# Fitting a nanobody to a RelE/StbE family toxin

How does a protein grip a surface where oily side chains lie among negative charges? It must cover the hydrophobic patches while leaving each carboxylate either water or a polar partner. A nanobody meets this problem on the helices and neighbouring strand of its target, a RelE/StbE family addiction module toxin. All structures and binding effects here are computed rather than measured.

Target sequence: MQRKRLQNSGRIIDVKHYTVEITNEALADMEQLYDHIAYVLQAPENAMDQYNRIADAILTLDTMAERIRIMESGPERNKGMRRLLVDNYSVFFVIQGDKAIVTDVLYSASDIESRLKG

Starting nanobody: QVQLVESGGGMVQPGGSLRLSCAASGFTFSTGLMHWVRRAPGKGPEWVSTINTDGGRTYYADSVKGRFTISRDNAKNTLYLQMNSLKPEDTALYYCAKLRGGPISSRYDRFYWGQGTQVTVSS

Modelled complex:
């Protein structure tokens, strides 16, 4: 586990760093949301902007992953699933050792329970 | 291992045309979206165009729509950008890009990138 030391008001604050990984399923989700915005909504520049905003938010998990609480109910709690909200999208990830592993990226109005089960 | 190599850049006069190529190796080219991105001097990357897996869907930034055509030849693992009616504002380093999975640590690390090919439009 890598830790970066910060000096603040004479106290040392340790910040854990995670390796952020995107699974093939999450990669496919991101390409699918791009294609939906670009094709169905006829807004390809908005598609790239949304894609980049989600990707930038995923990168913040390198220091923010453990600050995002495990989901409070359902089977996702038992799997240690956490949810990062980005605009109208939910980024689902788990922490495994030194890794923050993004497993799904879903539009928030979709059937999230069905997608997360399988 | 994964390699993207852009070519076909050069110097042209306004109104001219160029065709860029991007040779891909080290991954299954036909299974992912491919992108063209450009970087003008002193500026950040600007998305130009995207093509889906079979070439049936293409997308363009407003600044290039009607002038540029993206295409791919999956049998040759090659991505193309036909650029017509070139303007001085099109002067940039042009990269092909593919989103990657696995570990990421920066905005650009989530893409495989080539080295770029320079396009210069000037009289």
């Amino acid at each position: 586990m890598q830790r970066k030391r910060l000096q603040n008001s004479g106290r040392i604050i340790d910040v854990k760093h995670y390796t952020v990984e995107i699974t093939n399923e999450a990669l496919a989700d991101m390409e699918q949301l791009y294609d939906h915005i670009a094709y169905v909504l006829q807004a390809p520049e908005n598609a790239m902007d949304q894609y980049n905003r989600i990707a930038d938010a995923i990168l913040t998990l390198d220091t923010m992953a453990e600050r995002i609480r495990i989901m409070e109910s359902g089977p996702e709690r038992n799997k240690g699933m956490r949810r990062l909200l980005v605009d109208n999208y939910s980024v689902f990830f788990v922490i495994q050792g030194d890794k923050a592993i993004v497993t799904d990226v879903l539009y928030s109005a979709s059937d999230i329970e069905s997608r997360l089960k399988g | 291992q994964v390699q993207l190599v852009e070519s076909g850049g050069g110097m042209v006069q306004p109104g001219g045309s160029l065709r860029l190529s991007c040779a891909a190796s080290g991954f299954t080219f036909s299974t992912g979206l491919m992108h063209w991105v450009r970087r003008a001097p002193g500026k950040g990357p600007e998305w130009v165009s995207t093509i889906n897996t079979d070439g049936g869907r293409t997308y363009y930034a407003d600044s290039v729509k009607g002038r540029f055509t993206i295409s791919r030849d999956n049998a040759k693992n090659t991505l193309y950008l036909q650029m017509n009616s070139l303007k001085p504002e099109d002067t940039a380093l042009y990269y092909c890009a593919k989103l990657r999975g696995g570990p990421i640590s920066s905005r650009y690390d989530r893409f495989y990138w080539g080295q770029g090919t320079q396009v210069t439009v000037s009289s």

Numbering runs sequentially along each chain, without an antibody scheme. Each trial mutates the reference, the best design so far, in its binding loops (CDR1, CDR2 and CDR3). Mutated residues always belong to the binder.

## 1. Position 101

What does Gly101 to Pro do to affinity? It raises predicted affinity, and the variant becomes the reference. In CDR3, glycine only grazes target Ile22 and Leu27, whereas proline rests against Asn24 and Leu27. Its ring offers more nonpolar surface and may also steady the loop.

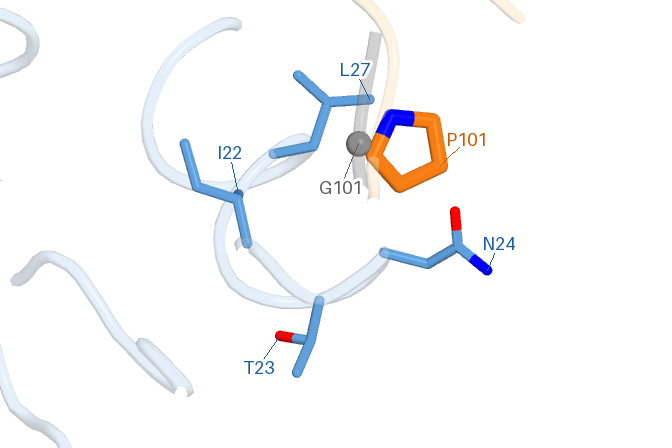
Gly101 to Pro, with the old residue gray, the new one orange, and target Ile22, Thr23, Asn24 and Leu27 blue. Only one of the repeated predictions is pictured each time, with dashes for its possible hydrogen bonds; the description keeps to bonds found in a majority of the models.

## 2. Positions 99, 103 and 110

Would you regret ordering Leu99 to Met, Pro103 to Ile and Arg110 to Tyr? No, modelled binding improves greatly, and all three CDR3 mutations carry forward.

Met99 keeps target Leu27 and Tyr51 and adds Met30 and Glu31, while position 103 shifts from target Glu21 to Thr19. Tyr110 gives up arginine's salt bridge to target Asp56, but stays against Ala55, hydrogen-bonds to its backbone and reaches Ile22, Met30 and Leu59. Broader hydrophobic coverage may explain the gain, though no single mutation can claim it.

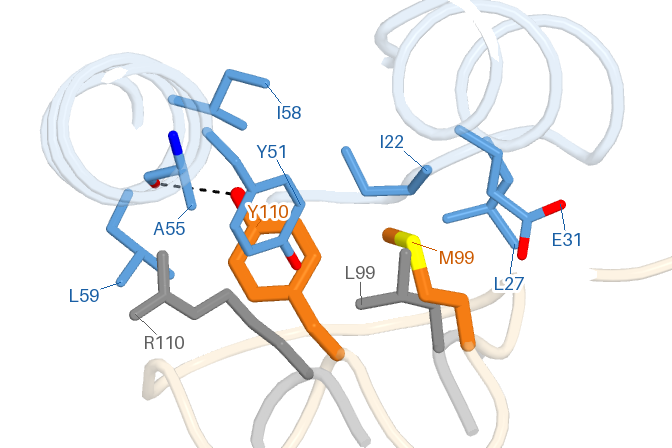
Arg110 to Tyr and Leu99 to Met, with target Ile22, Leu27, Tyr51 and Ala55.

## 3. Positions 59, 106 and 110

Do Tyr59 to Ser, Ser106 to Gly and Tyr110 to Ser improve or spoil binding? They spoil it badly in the prediction. In CDR2, Tyr59 lies across target Tyr34, Asp35, Ala38, Tyr39 and Pro44, and serine retains only Pro44. Ser110 loses all steady contact, while position 106 remains peripheral. Serine is probably too small and polar to cover either patch.

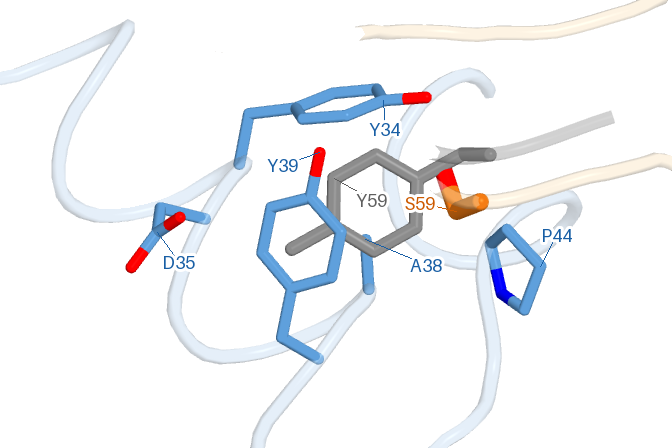
Tyr59 to Ser, with target Tyr34, Asp35, Ala38, Tyr39 and Pro44.

## 4. Positions 50, 101 and 106

What happens to affinity with Thr50 to Leu, Pro101 to Ser and Ser106 to Thr? It is predicted to fall. Position 50 still meets target Tyr34, position 106 still grazes Leu59, and Ser101 keeps proline's partners while adding a hydrogen bond to target Asn24. These contacts do not explain the loss, though a looser loop might.

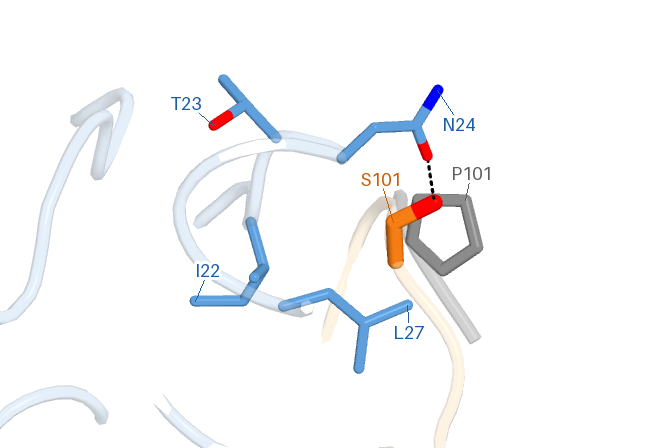
Pro101 to Ser, with target Asn24 and Leu27.

## 5. Positions 105, 110 and 111

Is Ser105 to Trp with Tyr110 to Leu and Phe111 to Leu an order to regret? Probably, since computed binding gets much worse. Leu110 retains only target Ile22 and Ala55, and Trp105 makes just glancing contact. Leu111 scarcely reaches target Tyr51, where phenylalanine sits closely. Losing that aromatic pairing may matter, but the trial does not separate the effects.

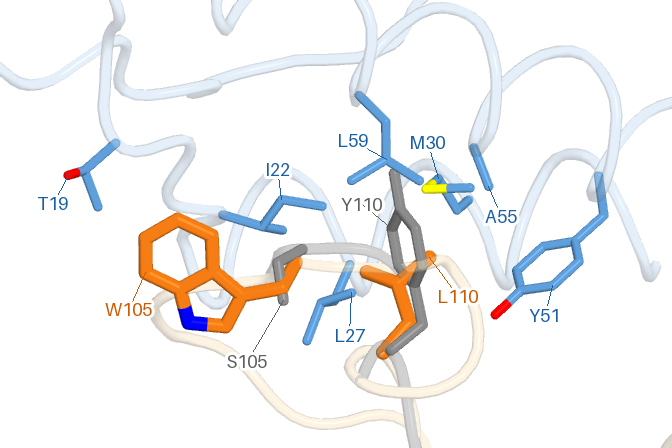
Tyr110 to Leu and Ser105 to Trp, with target Thr19, Ile22, Ala55 and Leu59.

## 6. Positions 59, 104 and 107

Do Tyr59 to Trp, Ile104 to Leu and Arg107 to Tyr help or harm? They sharply harm predicted binding, and no reliable bound structure emerges. In the reference, Tyr59 hydrogen-bonds to target Asp35, Ile104 nestles among Val20, Ile22 and Leu59, and Arg107 forms a salt bridge with Asp56. Either the altered shapes or the lost charge could be responsible.

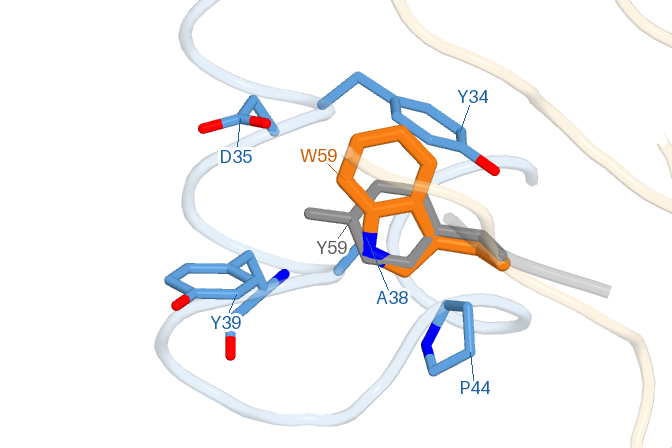
Tyr59 to Trp, with target Tyr34, Asp35 and Tyr39.

## 7. Position 33

What does Leu33 to His do to affinity? It lowers the modelled affinity. This CDR1 position keeps its contact with target Glu31 and gains a hydrogen bond to Asp35. However, binder Arg57 loses its salt bridge to that same aspartate, and binder Trp47 loses contact with target Pro44. The new bond may come at the expense of a more useful one.

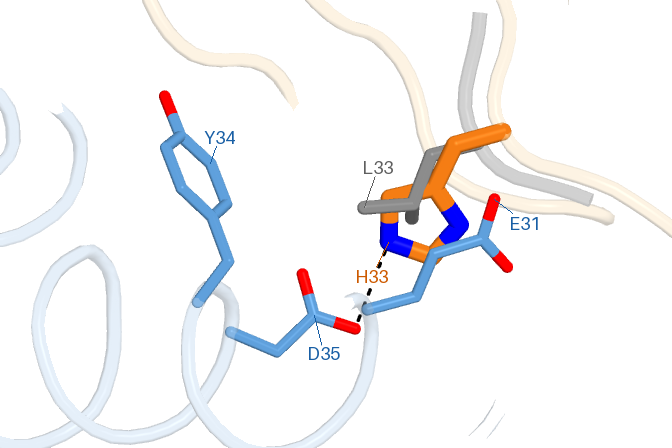
Leu33 to His, with target Glu31, Tyr34 and Asp35.

## 8. Position 100

Would you regret ordering Arg100 to Gly? Probably, as binding is predicted to get much worse. Arginine only brushes target Leu27, and glycine gains a backbone hydrogen bond to target Lys4, so the contacts leave this result unexplained. Glycine may loosen CDR3, or the positive charge may help near an acidic surface.

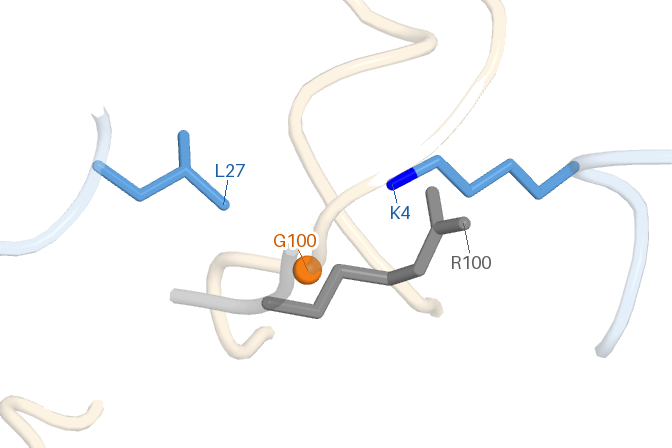
Arg100 to Gly, with target Lys4 and Leu27.

## 9. Positions 57, 59 and 102

Do Arg57 to Leu, Tyr59 to Leu and Gly102 to Asn improve or spoil binding? They spoil computed binding severely, leaving the nanobody's placement uncertain. Leucines cannot replace the salt bridge and hydrogen bond that Arg57 and Tyr59 offer target Asp35. Gly102 pairs backbone to backbone with target Ile22, where a side chain might also interfere.

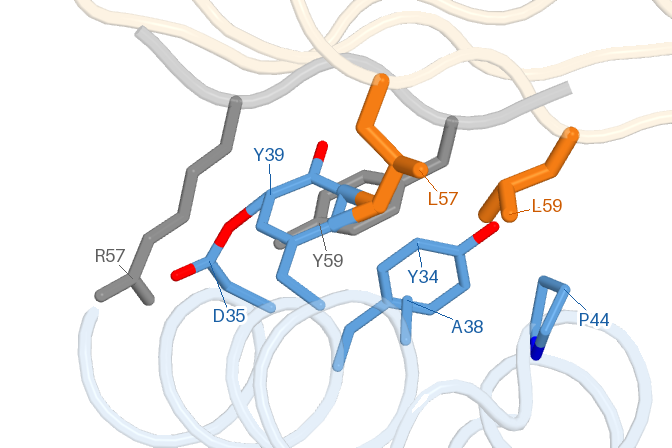
Tyr59 to Leu and Arg57 to Leu, with target Tyr34, Asp35 and Tyr39.

## 10. Position 110

What does Tyr110 to Leu do on its own? It leaves predicted affinity about the same, so the reference keeps tyrosine. Leucine holds target Ile22 and Ala55 but loses Met30, Leu59 and the hydrogen bond. Meanwhile, binder Leu33 gains packing and binder Thr50 a hydrogen bond, both with target Tyr34. A smaller hydrophobic residue seems sufficient, which points to the other mutations, or the combination, in trial 5.

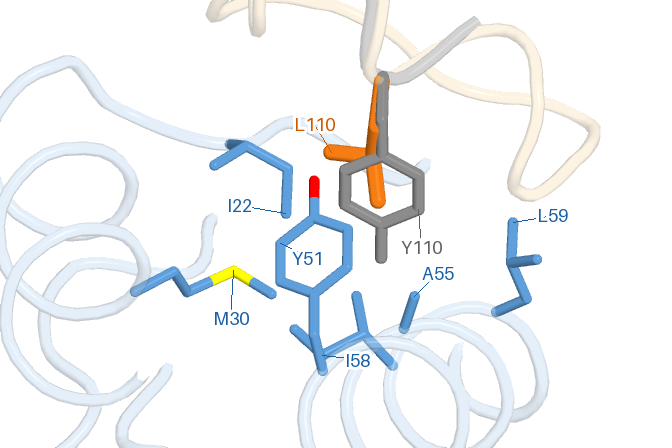
Tyr110 to Leu, with target Ile22, Met30, Ala55 and Leu59.

## 11. Position 98

Is Lys98 to Arg something you would regret ordering? Not really, as modelled binding hardly changes and the reference stands. Lysine, at the base of CDR3, only skims target Glu31. Arginine keeps the charge and finds no steady partner, so little seems to be at stake in this swap.

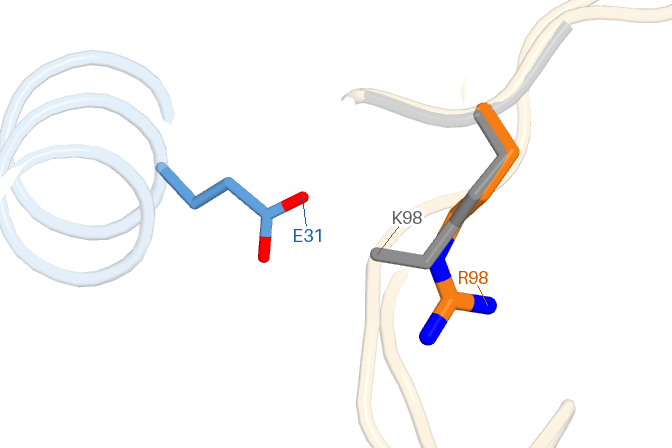
Lys98 to Arg, with target Glu31.

## 12. Positions 50, 106 and 110

Do Thr50 to Ser, Ser106 to Leu and Tyr110 to Phe strengthen or weaken binding? They weaken it greatly in the prediction, which yields no dependable complex. Thr50 loses a methyl group near target Tyr34, and position 106 gains bulk near Leu59. Phenylalanine cannot make tyrosine's hydrogen bond to target Ala55, but neither can the tolerated leucine, so the cause is unclear.

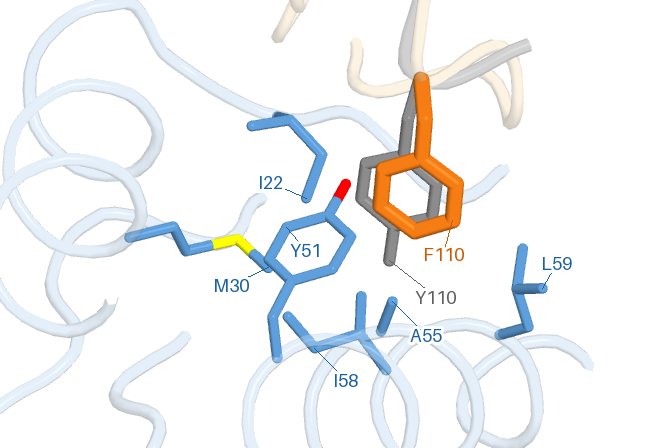
Tyr110 to Phe, laid onto the reference's pose, with target Ile22, Met30 and Ala55.

## 13. Position 105

How does Ser105 to Arg affect affinity? Computed affinity stays about level, and the mutation is not kept. Both side chains merely brush target Leu59, suggesting that this position has room for a long side chain but little use for it.

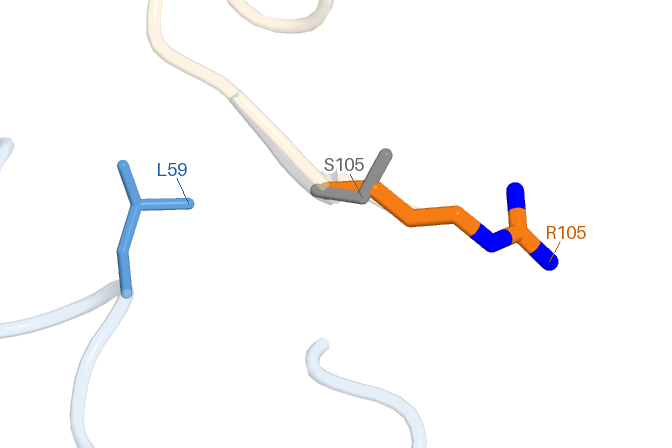
Ser105 to Arg, with target Leu59.

## 14. Positions 32, 100 and 101

Would you regret combining Gly32 to Lys, Arg100 to Ile and Pro101 to Leu? Probably, since predicted binding is far worse and no trustworthy arrangement appears. In the reference, Gly32 and Arg100 only graze target Glu31 and Leu27, respectively, while Pro101 sits against Asn24 and Leu27. Together with trials 4 and 8, this suggests that the Arg100–Pro101 segment helps shape CDR3, although Lys32 could also contribute to the loss.

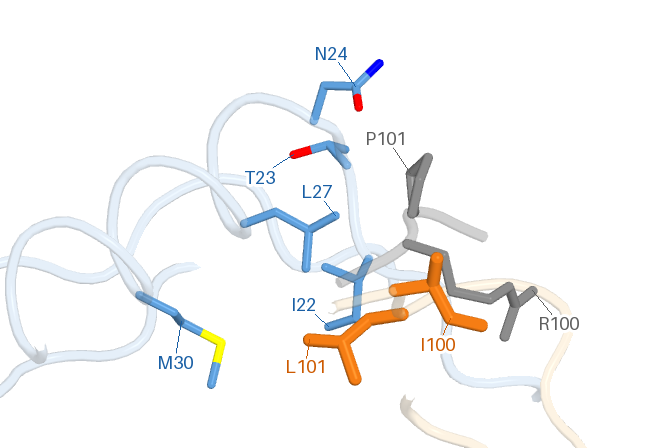
Pro101 to Leu and Arg100 to Ile, laid onto the reference's pose, with target Asn24 and Leu27.

## 15. Positions 57, 99 and 102

Do Arg57 to Trp, Met99 to Trp and Gly102 to Tyr improve or spoil binding? They spoil modelled binding badly, and the new contacts cannot be assigned. The charge that pairs with target Asp35 is gone. Large rings may also crowd methionine's place by target Leu27 and Tyr51 and glycine's close approach to Ile22.

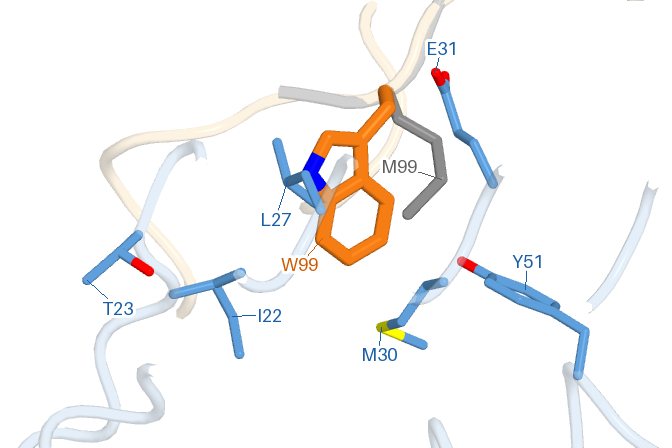
Met99 to Trp, laid onto the reference's pose, with target Leu27, Met30, Glu31 and Tyr51.

## 16. Positions 99, 108 and 110

What do Met99 to Leu, Tyr108 to Asp and Tyr110 to Leu do to affinity? They raise predicted affinity, and all three enter the reference.

Leu99 keeps target Leu27, Glu31 and Tyr51 but releases Met30, which becomes the sole packing partner of Leu110. Position 108 has no steady contact before or after. Elsewhere, binder Leu33 and His35 close against target Tyr34, and binder Thr50 hydrogen-bonds to it. The nanobody may be seated better, since the mutated residues' own contacts do not explain the gain.

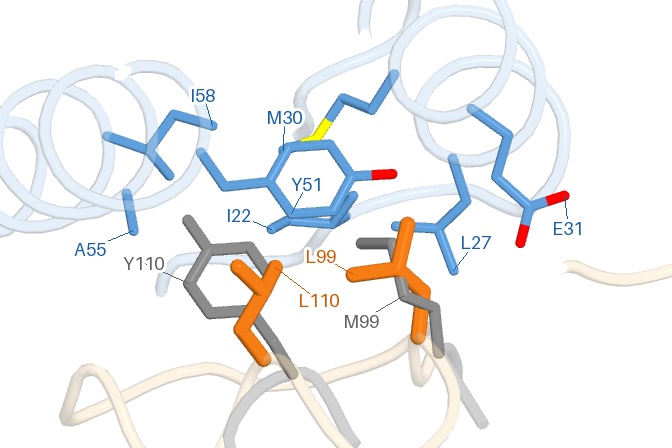
Tyr110 to Leu and Met99 to Leu, with target Leu27, Met30, Glu31 and Tyr51.

## 17. Positions 101, 106 and 110

Is Pro101 to Met with Ser106 to Asp and Leu110 to Ile an order to regret? Probably, because computed binding drops steeply. Met101 keeps proline's partners, Asp106 stays peripheral, and position 110 moves from target Met30 to Ala55. Binder His35 loses target Tyr34, and binder Leu99 loses Glu31. Losing proline's rigidity or adding negative charge near an acidic site could contribute.

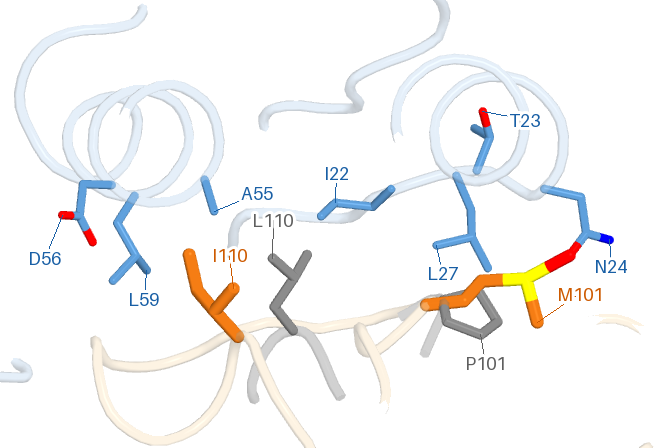
Pro101 to Met and Leu110 to Ile, with target Asn24, Leu27 and Ala55.

## 18. Positions 99, 102 and 103

Do Leu99 to Trp, Gly102 to Ile and Ile103 to Met help or harm? They greatly harm predicted binding, with no convincing bound structure. In the reference, Leu99 lies against the target's helices, Gly102 bonds to the backbone of target Ile22, and Ile103 meets Thr19. As in trial 15, crowding at 99 or 102 is plausible, though neither is isolated.

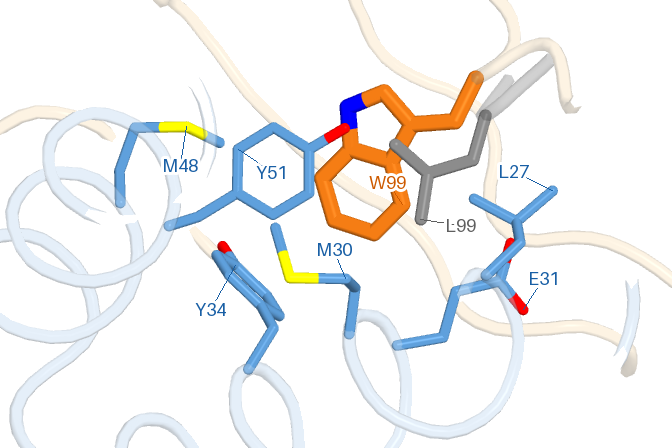
Leu99 to Trp, with target Leu27, Glu31 and Tyr51.

## What the target asks of a binder

The best design comes from trial 16 and is predicted to bind far better than the start. It carries Gly101 to Pro, Pro103 to Ile, Tyr108 to Asp and Arg110 to Leu.

Final nanobody: QVQLVESGGGMVQPGGSLRLSCAASGFTFSTGLMHWVRRAPGKGPEWVSTINTDGGRTYYADSVKGRFTISRDNAKNTLYLQMNSLKPEDTALYYCAKLRPGIISSRDDLFYWGQGTQVTVSS

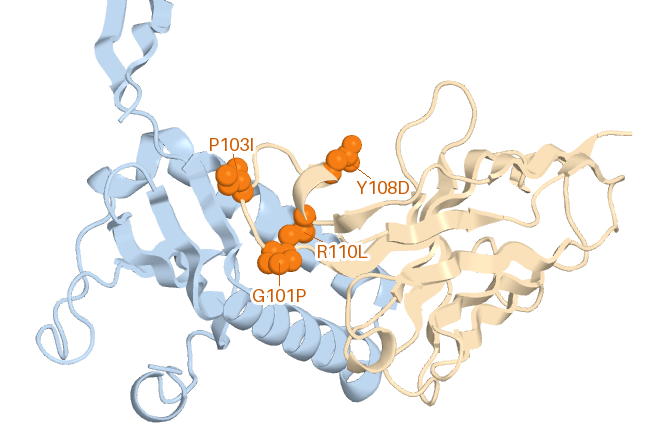
The final complex, with the target pale blue, the binder pale orange and side chains that differ from the start as orange spheres.

The predictions favor a CDR3 that follows the target's strand, with backbone hydrogen bonds from binder Gly102 and Ile104 to target Ile22 and Val20. Beside them, proline at 101 is the one mutation predicted to help on its own. Hydrophobic residues cover the helices: leucine or methionine at 99 against target Leu27 and Tyr51, leucine or tyrosine at 110 near Met30, and phenylalanine at 111 against Tyr51.

They also favor surrounding target Tyr34 with binder Leu33, His35, Thr50 and Tyr59, while framework Trp47 covers target Pro44 and Met48. Binder Arg57 and Arg107 supply positive partners for target Asp35 and Asp56.

The predictions disfavor glycine at 100 and histidine at 33, even though each adds a hydrogen bond. On the less certain evidence of combined mutations, they also discourage replacing Tyr59, Pro101 or Phe111, removing the salt-bridging arginines, putting tryptophan at 99, or adding a side chain at 102.